# Minibinder design review: a YdhG-like domain target

The target was a YdhG-like domain-containing protein from Rhodobacterales, possibly a single domain of it.

Target sequence: MAKAPPTIPEYIAVRPKPVRELLEALQSLLEDTLPGAASDMKWGAPVWFNAAGEPVIYLYGGKAHAHLGFVHGAELDDPDELLKGANKTGRHVKLLPGQSLPTPALVALIRQAAS

Starting binder: SKEERILADMMKKFPLAGSDYAAGYNLLLAYMEDEGISKKEQKKLIDKFFKKMIKEVKEKYGIDYKLN

The two are predicted to dock like this:
Amino acid sequence: MAKAPPTIPEYIAVRPKPVRELLEALQSLLEDTLPGAASDMKWGAPVWFNAAGEPVIYLYGGKAHAHLGFVHGAELDDPDELLKGANKTGRHVKLLPGQSLPTPALVALIRQAAS
Amino acid sequence: SKEERILADMMKKFPLAGSDYAAGYNLLLAYMEDEGISKKEQKKLIDKFFKKMIKEVKEKYGIDYKLN
């Protein structure tokens, strides 16, 4: 494909089925945890915004995995040590198709990032 | 070459002009990891990507975009 998908549903729909289902689960978790939060495509990826309109969370869909990304992830309290990333500010949780999601820990990270 | 193809794909997939590059940087890292690019080569490609993006932002919008 020569161009990025233009909408969040299109971004998710063009992923391989295992990754598509994983992204759908992560999207549902985000919507349940942050009811009414704005979301849109940014940086070629699905992004969620806090109440001030700042981008705080993103999804990445790879060939065989997904990231639940946190724009300011270095600032988050991560007692379960789920966050990965080497740069100064951003972090992510890498997730695989078929994995049992560590939902309580993910909810805690999502709430911190959006606050 | 493989490097040239990957750089071109990055420029098409990650339209970061005018964006907060810190978050876009993480998405670029995810893409390069998915493509199997070594950490050493990732650094080189990122430098090339942002140099091209800064140039395009200047040409298209007249903005002198700087990396933090």

All structures and outcomes described here were predicted by computation, and none was measured.

## Step 1: K43E and D64E

The binder mutations K43E and D64E left predicted binding about the same, so the starting design remained the incumbent. Position 43 in helix 3 and position 64 in a loop had no consistent contact with the target before or after, which probably explains why even a charge reversal mattered so little.

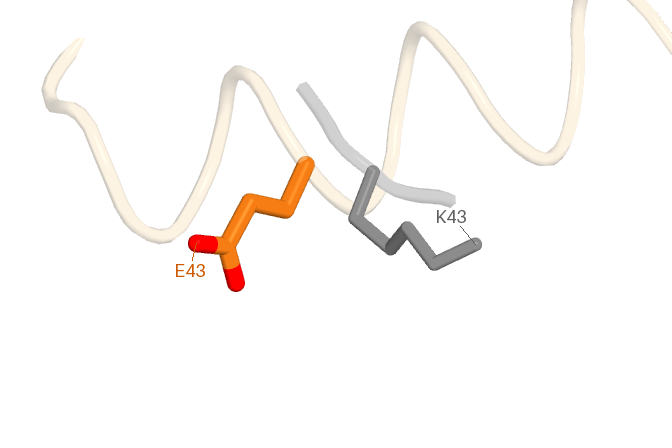
Binder mutation K43E, with the old side chain gray and the new one orange; target residues, blue in close-ups, are too distant to appear here. In every panel, a dashed line is a polar contact in that particular model; the text follows the consensus of the predictions, so the two can differ.

## Step 2: Y25L, L29A and E35I

Y25L, L29A and E35I, all in helix 2, made no appreciable difference to predicted binding and were not kept. In the incumbent, Y25 lay against target N87, E35 formed a salt bridge with target K63, and L29 had no regular partner. The variant could not be placed reliably, so the fate of those contacts was unclear.

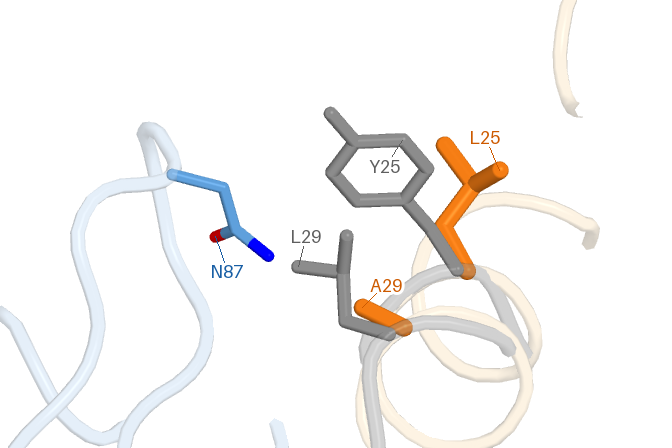
Binder mutations Y25L and L29A, with target N87.

## Step 3: A23M, G24L and L27E

With A23M, G24L and L27E, the binder was predicted to bind more weakly, and the incumbent stayed. These helix 2 positions faced a largely nonpolar surface: A23 met target W43 and V71, G24 grazed W43, and L27 sat among target W43, A45, Y58 and Y60. A carboxylate there would plausibly lose water without gaining a charged partner. However, the variant's placement was uncertain, and the two enlarged neighbors may also have contributed.

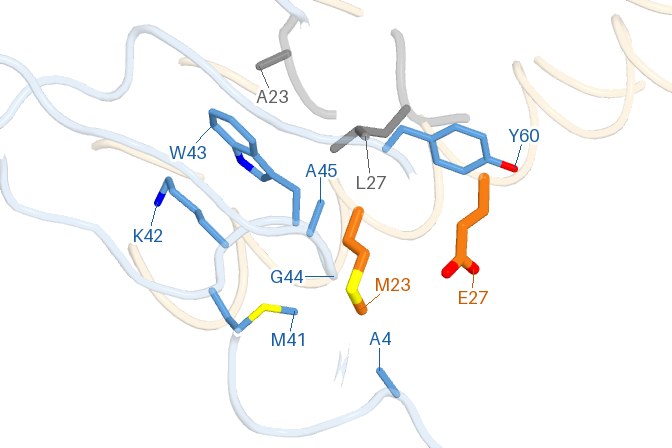
L27E and A23M laid onto the earlier design's pose, with target residues including W43, A45 and Y60.

## Step 4: M11I, L16P and N26Y

M11I, L16P and N26Y were predicted to improve binding, and all three were carried forward. In helix 2, N26 had hydrogen-bonded to target N87 and touched target G90. The tyrosine reached further, contacting target Y58, V71, N87 and G90 while hydrogen-bonding to T89 and the G90 backbone.

A broad ring with a polar tip seemed well suited to this meeting of strand and loop. It was the likeliest source of the gain, though not tested alone: I11 in helix 1 had no stable target contact, and P16 kept only a trace of the leucine's contact with target W43.

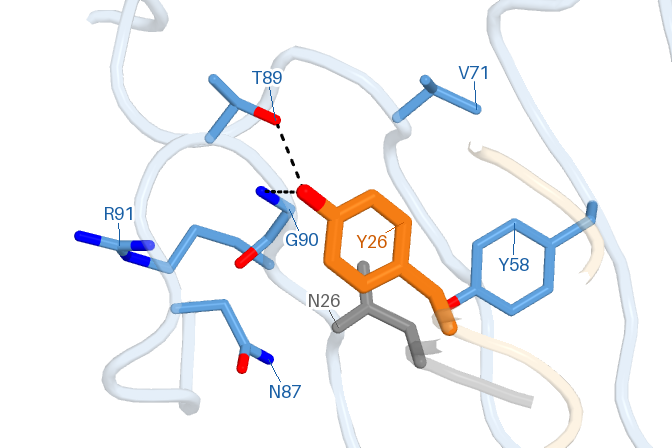
N26Y among target Y58, V71, N87, T89 and G90.

## Step 5: F14W and A17P

F14W and A17P brought a large predicted loss and were discarded. Binder F14, in a loop, had brushed target W43, and A17 in helix 2 had rested against it. No dependable pose emerged for the variant. A second proline directly after binder P16 may have distorted the start of the helix, or the bulkier tryptophan may have fitted poorly.

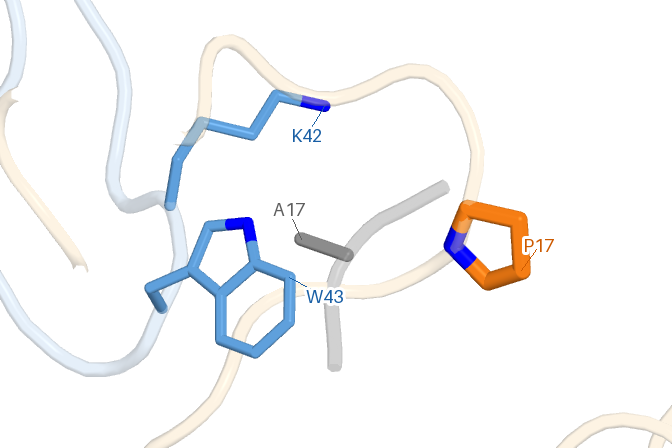
A17P superimposed on the earlier design's pose, beside target K42 and W43.

## Step 6: A23V and G24A

The variant carrying A23V and G24A was predicted to bind more tightly and became the incumbent. A23 had only skimmed target V71, whereas valine contacted target P55. Alanine at 24 turned a marginal contact with target W43 into a firm one. Further along helix 2, Y31 met target Y60 and E33 formed a salt bridge with target K94. Small nonpolar additions probably filled spare room, and alanine also favors a helix more than glycine does.

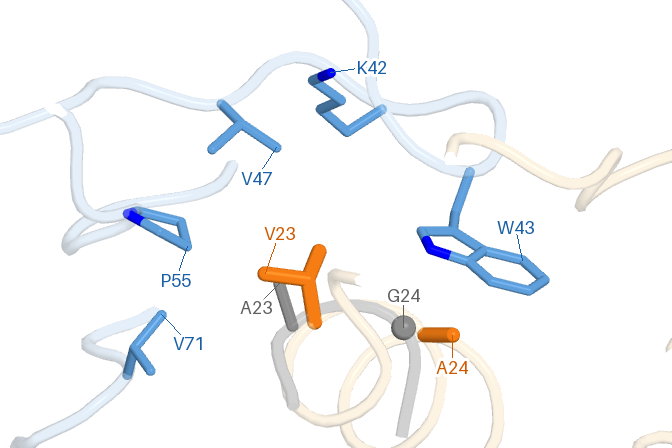
A23V and G24A, with target residues including W43, P55 and V71.

## Step 7: L27V and D34W

L27V and D34W were predicted to destabilize the complex and were dropped. Of the leucine's partners, target W43, A45, Y58 and Y60, the shorter valine kept only Y60. Binder D34 had hydrogen-bonded to target Y60 and the K63 backbone; tryptophan instead bonded to target H65 and leaned on K94, and the binder shifted. The new contacts apparently did not make up for the lost packing and polar anchoring.

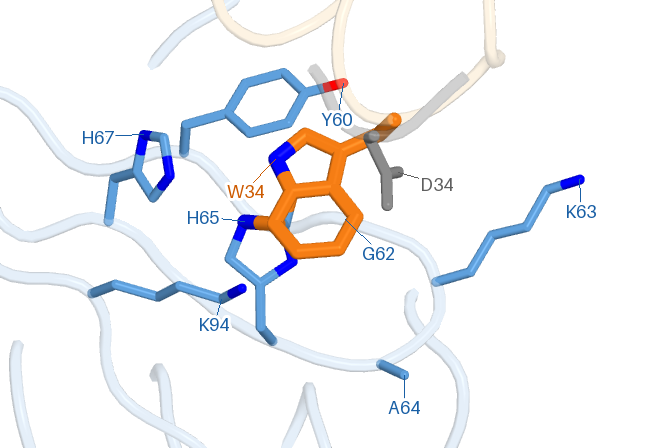
D34W, with target residues including Y60, K63, H65 and K94.

## Step 8: A24L and E35L

A24L and E35L were neutral by the model, leaving the incumbent in place. Leucine at 24 still contacted target W43, while leucine at 35 gave up the salt bridge to target K63. Around W43, binder A17 and V23 gained contacts as P16, Y21 and F49 lost theirs. Either the salt bridge was worth little or the rearrangement offset its loss.

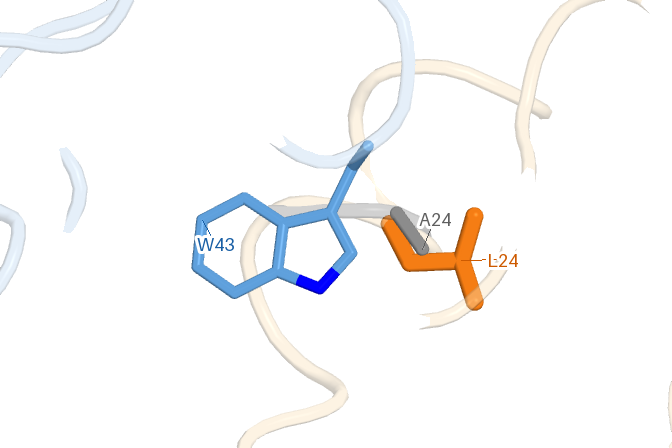
A24L beside target W43.

## Step 9: E3Y and I63V

E3Y and I63V produced a large predicted gain, and both were adopted. Neither position, 3 in helix 1 or 63 in a loop, held a lasting target contact before or after. The pose shifted, however: binder E4 reached target N87 and hydrogen-bonded to the K88 backbone, and binder A8 settled against K88. Meanwhile, binder P16 and A17 left target W43. The effect may have come indirectly through the engagement of helix 1, but the mutated residues' own contacts did not explain it.

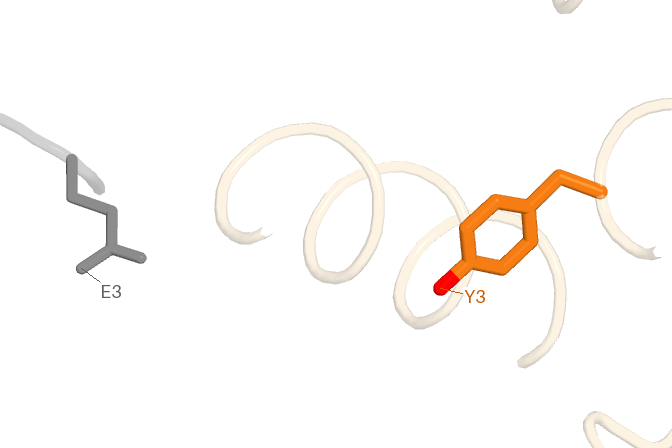
E3Y, with the old binder laid onto the new pose and no target residue near enough to draw.

## Step 10: I11F, A30F and E35V

I11F, A30F and E35V made the design far less likely to bind, by the model, and were rejected. I11 had lain at the fringe of target E54, H72 and T89, A30 had sat against target Y60, and E35 had paired with target K63. The variant's binding mode was unresolved. Crowding was a plausible cause, particularly from a ring replacing the methyl group at position 30.

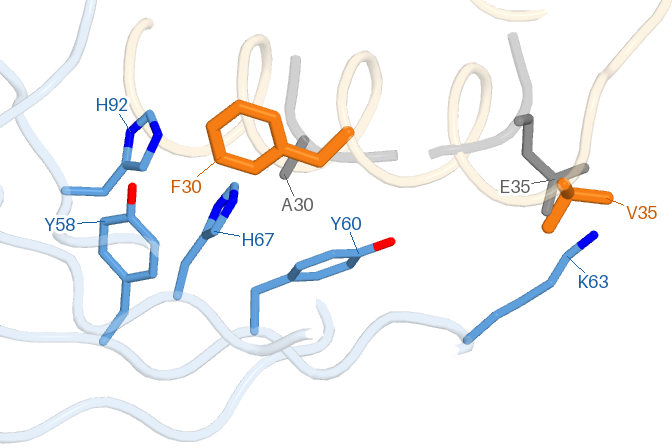
A30F and E35V, with target Y58, Y60, K63, H67 and H92.

## Step 11: M10L, E35Q and Y61F

Together, M10L, E35Q and Y61F were predicted to stabilize the complex, giving a new incumbent. Glutamine reduced the salt bridge with target K63 to a glancing contact. Positions 10 in helix 1 and 61 in helix 3 had no persistent target partner, while binder P15 gained a contact with target E54. These contacts offered no clear explanation, though they suggested that the salt bridge was dispensable.

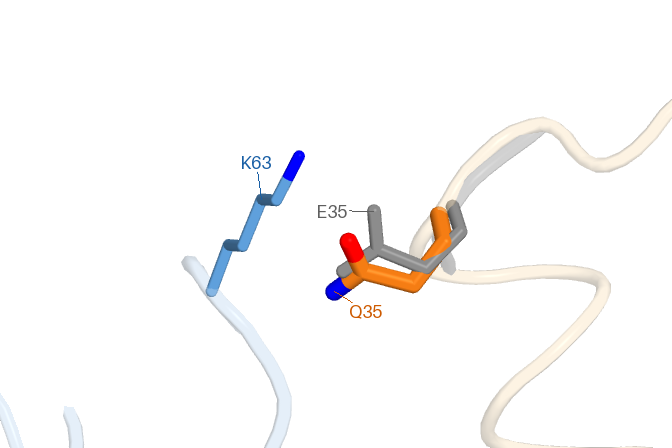
E35Q beside target K63.

## Step 12: L27F and L29V

L27F and L29V were predicted to impair binding severely, and neither was kept. Phenylalanine retained target A45 and Y60 and reached target Y11 and G44, but lost Y58. Position 29 gave up only a faint contact with target N87. Elsewhere, the hydrogen bonds from binder E4 to target K88 and from binder D20 to target W43 disappeared, as did the packing of binder V23 against W43. The rigid ring may have kept the helix from seating as it did with leucine.

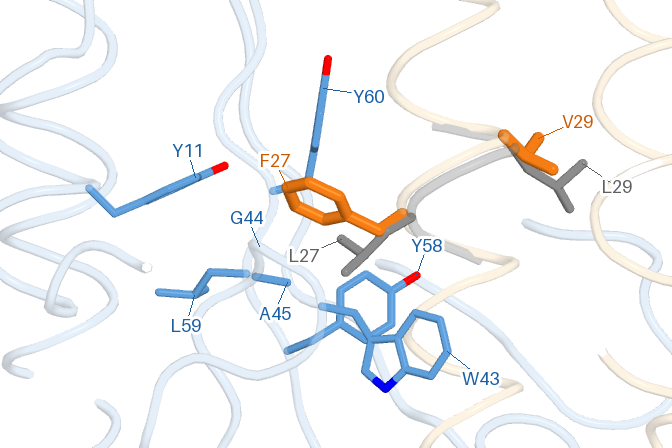
L27F and L29V, with target residues including Y11, G44, A45, Y58 and Y60.

## Step 13: S19N, Y26T and L27F

After S19N, Y26T and L27F, the binder was predicted to bind much more weakly, so the incumbent stood. S19 had hydrogen-bonded to target E54, Y26 had spanned target Y58 and the N87–G90 loop, and L27 had contacted target A45, Y58 and Y60. The model gave no trustworthy arrangement for the variant. Threonine was probably too short to replace the tyrosine, and F27 had already featured in a large loss.

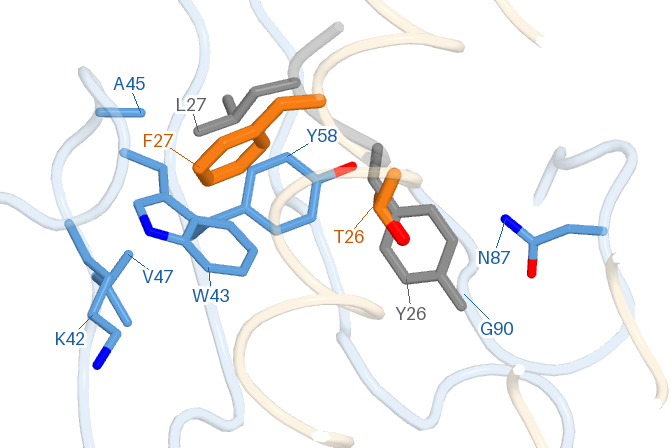
L27F and Y26T, with target residues including W43, A45, Y58, N87 and G90.

## Step 14: Y31R and D34E

Y31R and D34E left predicted binding essentially level and were not adopted. Y31 had made only light contact with target Y60; arginine lay against that ring and hydrogen-bonded to the backbone of target W43 and G44. Glutamate preserved the aspartate's hydrogen bonds to target Y60 and the K63 backbone but lost packing against Y60 and H65. Keeping the carboxylate seemed tolerable, although the two mutations may have offset each other.

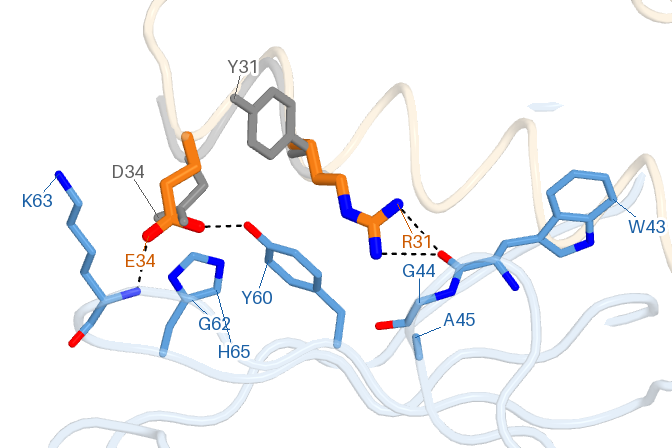
D34E and Y31R, with target residues including W43, G44, Y60, K63 and H65.

## Step 15: P15L and L29Y

P15L and L29Y gave a large predicted loss and were set aside. The contacts did not account for it: position 15 still met target E54, and position 29 still just reached target N87. Proline often suits the first turn of a helix, so removing it may have altered the start of helix 2.

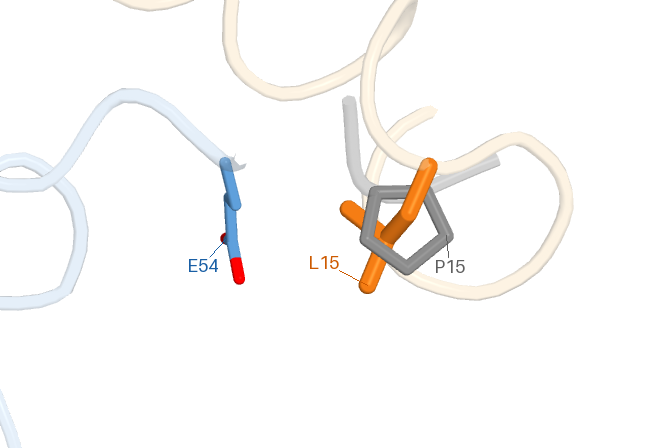
P15L beside target E54.

## Step 16: V23N, L27A and D34I

V23N, L27A and D34I were predicted to destabilize the complex greatly, and the incumbent was retained. V23 had contacted target W43 and Y58, next to the patch covered by L27, while D34 had bonded to target Y60 and K63. The variant had no well-defined pose. Its chemistry suggested several mismatches: a polar amide facing aromatic rings, a shortened side chain at 27, and an isoleucine unable to supply the aspartate's hydrogen bonds.

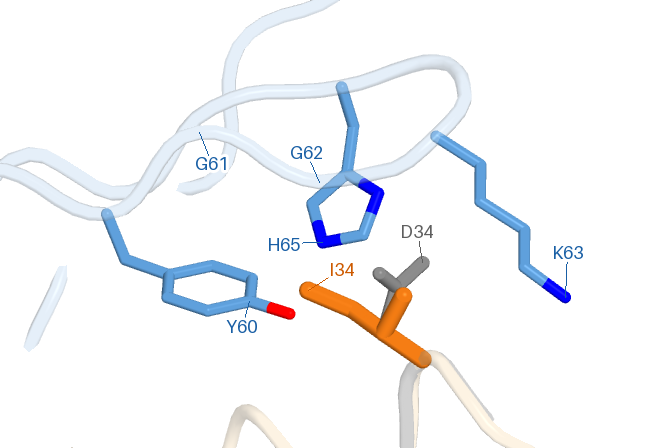
D34I overlaid on the earlier design's pose, with target Y60, G61, G62, K63 and H65.

## Step 17: I11L and Y26W

With I11L and Y26W, binding became much less likely, by the model, and the pair was rejected. L11 kept the contact with target T89 and added H72. Tryptophan covered target Y58, N87 and G90 as tyrosine had, but made neither hydrogen bond, to T89 or to the G90 backbone. Binder E4 and D20 also lost hydrogen bonds to target K88 and W43, respectively. This suggested that aromatic bulk alone was insufficient at 26, although I11L could not be cleared.

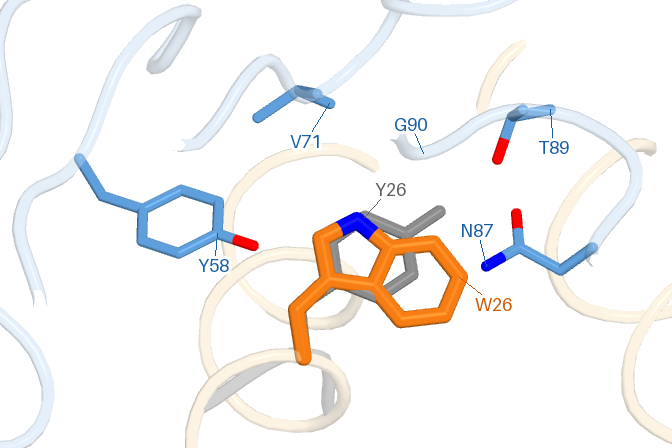
Y26W among target Y58, V71, N87, T89 and G90.

## Step 18: I11L, L27E and A30T

I11L, L27E and A30T were predicted to impair binding sharply and went no further. In the incumbent, I11 touched target T89, and both L27 and A30 lay against target Y60. The variant could not be positioned with confidence. As in step 3, a charge on the nonpolar patch was a likely cause, perhaps compounded by the branched threonine.

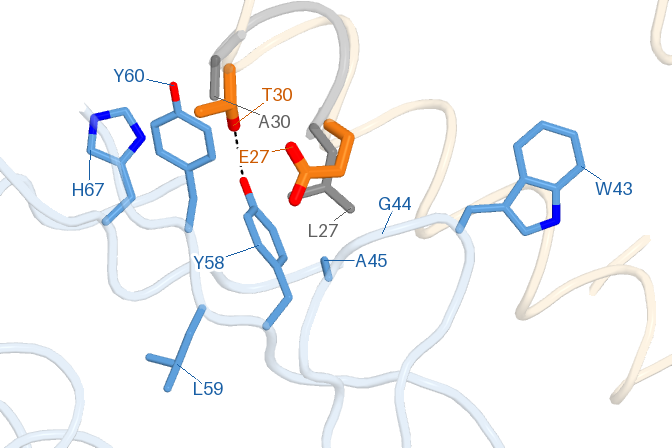
L27E and A30T, with target residues including W43, A45, Y58, Y60 and H67.

## Step 19: A30I and D34F

A30I and D34F led to much weaker predicted binding, and the incumbent held. Isoleucine kept target Y60 and added H67. Phenylalanine touched only target K63, forfeiting the aspartate's hydrogen bonds and its contacts with target Y60, G62 and H65. Binder E4 also lost its bond to the target K88 backbone. Extra nonpolar surface appeared a poor substitute for those polar interactions.

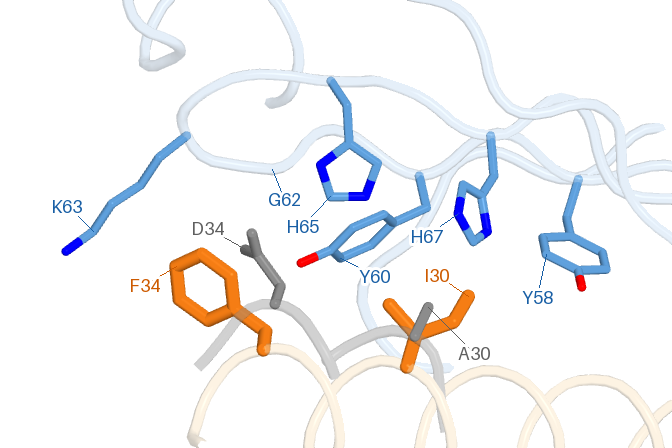
D34F and A30I, with target Y58, Y60, G62, K63, H65 and H67.

## The final design

The incumbent from step 11 was the best design overall. It carried E3Y, M10L, M11I, L16P, A23V, G24A, N26Y, E35Q, Y61F and I63V, and was predicted to bind far more tightly than the starting binder, through a confidently modelled interface.

Final sequence: SKYERILADLIKKFPPAGSDYAVAYYLLLAYMEDQGISKKEQKKLIDKFFKKMIKEVKEKFGVDYKLN

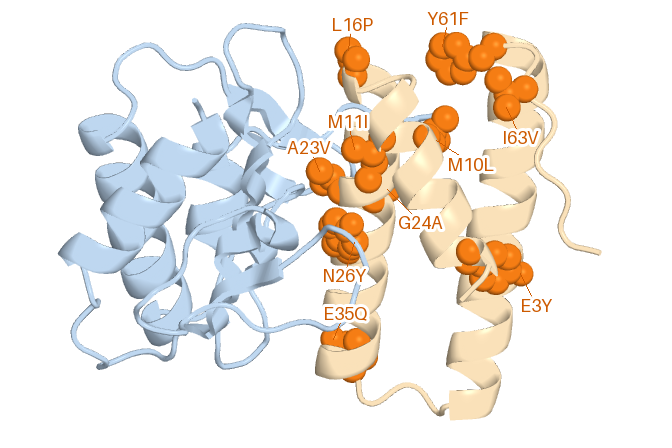
The whole final complex, with the target pale blue, the binder pale orange and side chains that differ from the start as orange spheres.

## What this target wants from a binder

The predictions favored binder helix 2 lying across target W43, A45, Y58 and Y60, with hydrogen bonds around that nonpolar patch. Every step combined mutations, so preferences at single positions remain inferences.

At the center, the model favored leucine at binder position 27; every variant with a smaller, aromatic or charged replacement was a predicted loss. Compact nonpolar residues suited its neighbors: valine at 23 and alanine at 24 and 30. Leucine at 24 was tolerated in one variant, whereas every enlargement at 30 accompanied a large predicted loss.

Around this center, the predictions favored tyrosine at 26, bonding to target T89 and G90, and a carboxylate at 34, bonding to target Y60 and the K63 backbone. Binder S19 bonded to target E54, and binder D20 engaged target K42 and W43. In helix 1, E4, R5, A8 and I11 lined the target's N87–T89 stretch. The salt bridge from binder position 35 appeared unnecessary, and positions without direct contacts still deserved attention, given the large predicted gain from E3Y with I63V.

The predictions argued against charge at 27, bulk at 30, hydrophobic residues at 34 and giving up the tyrosine's hydrogen bonds at 26. More tentatively, they also disfavored removing binder P15 or adding a proline at 17.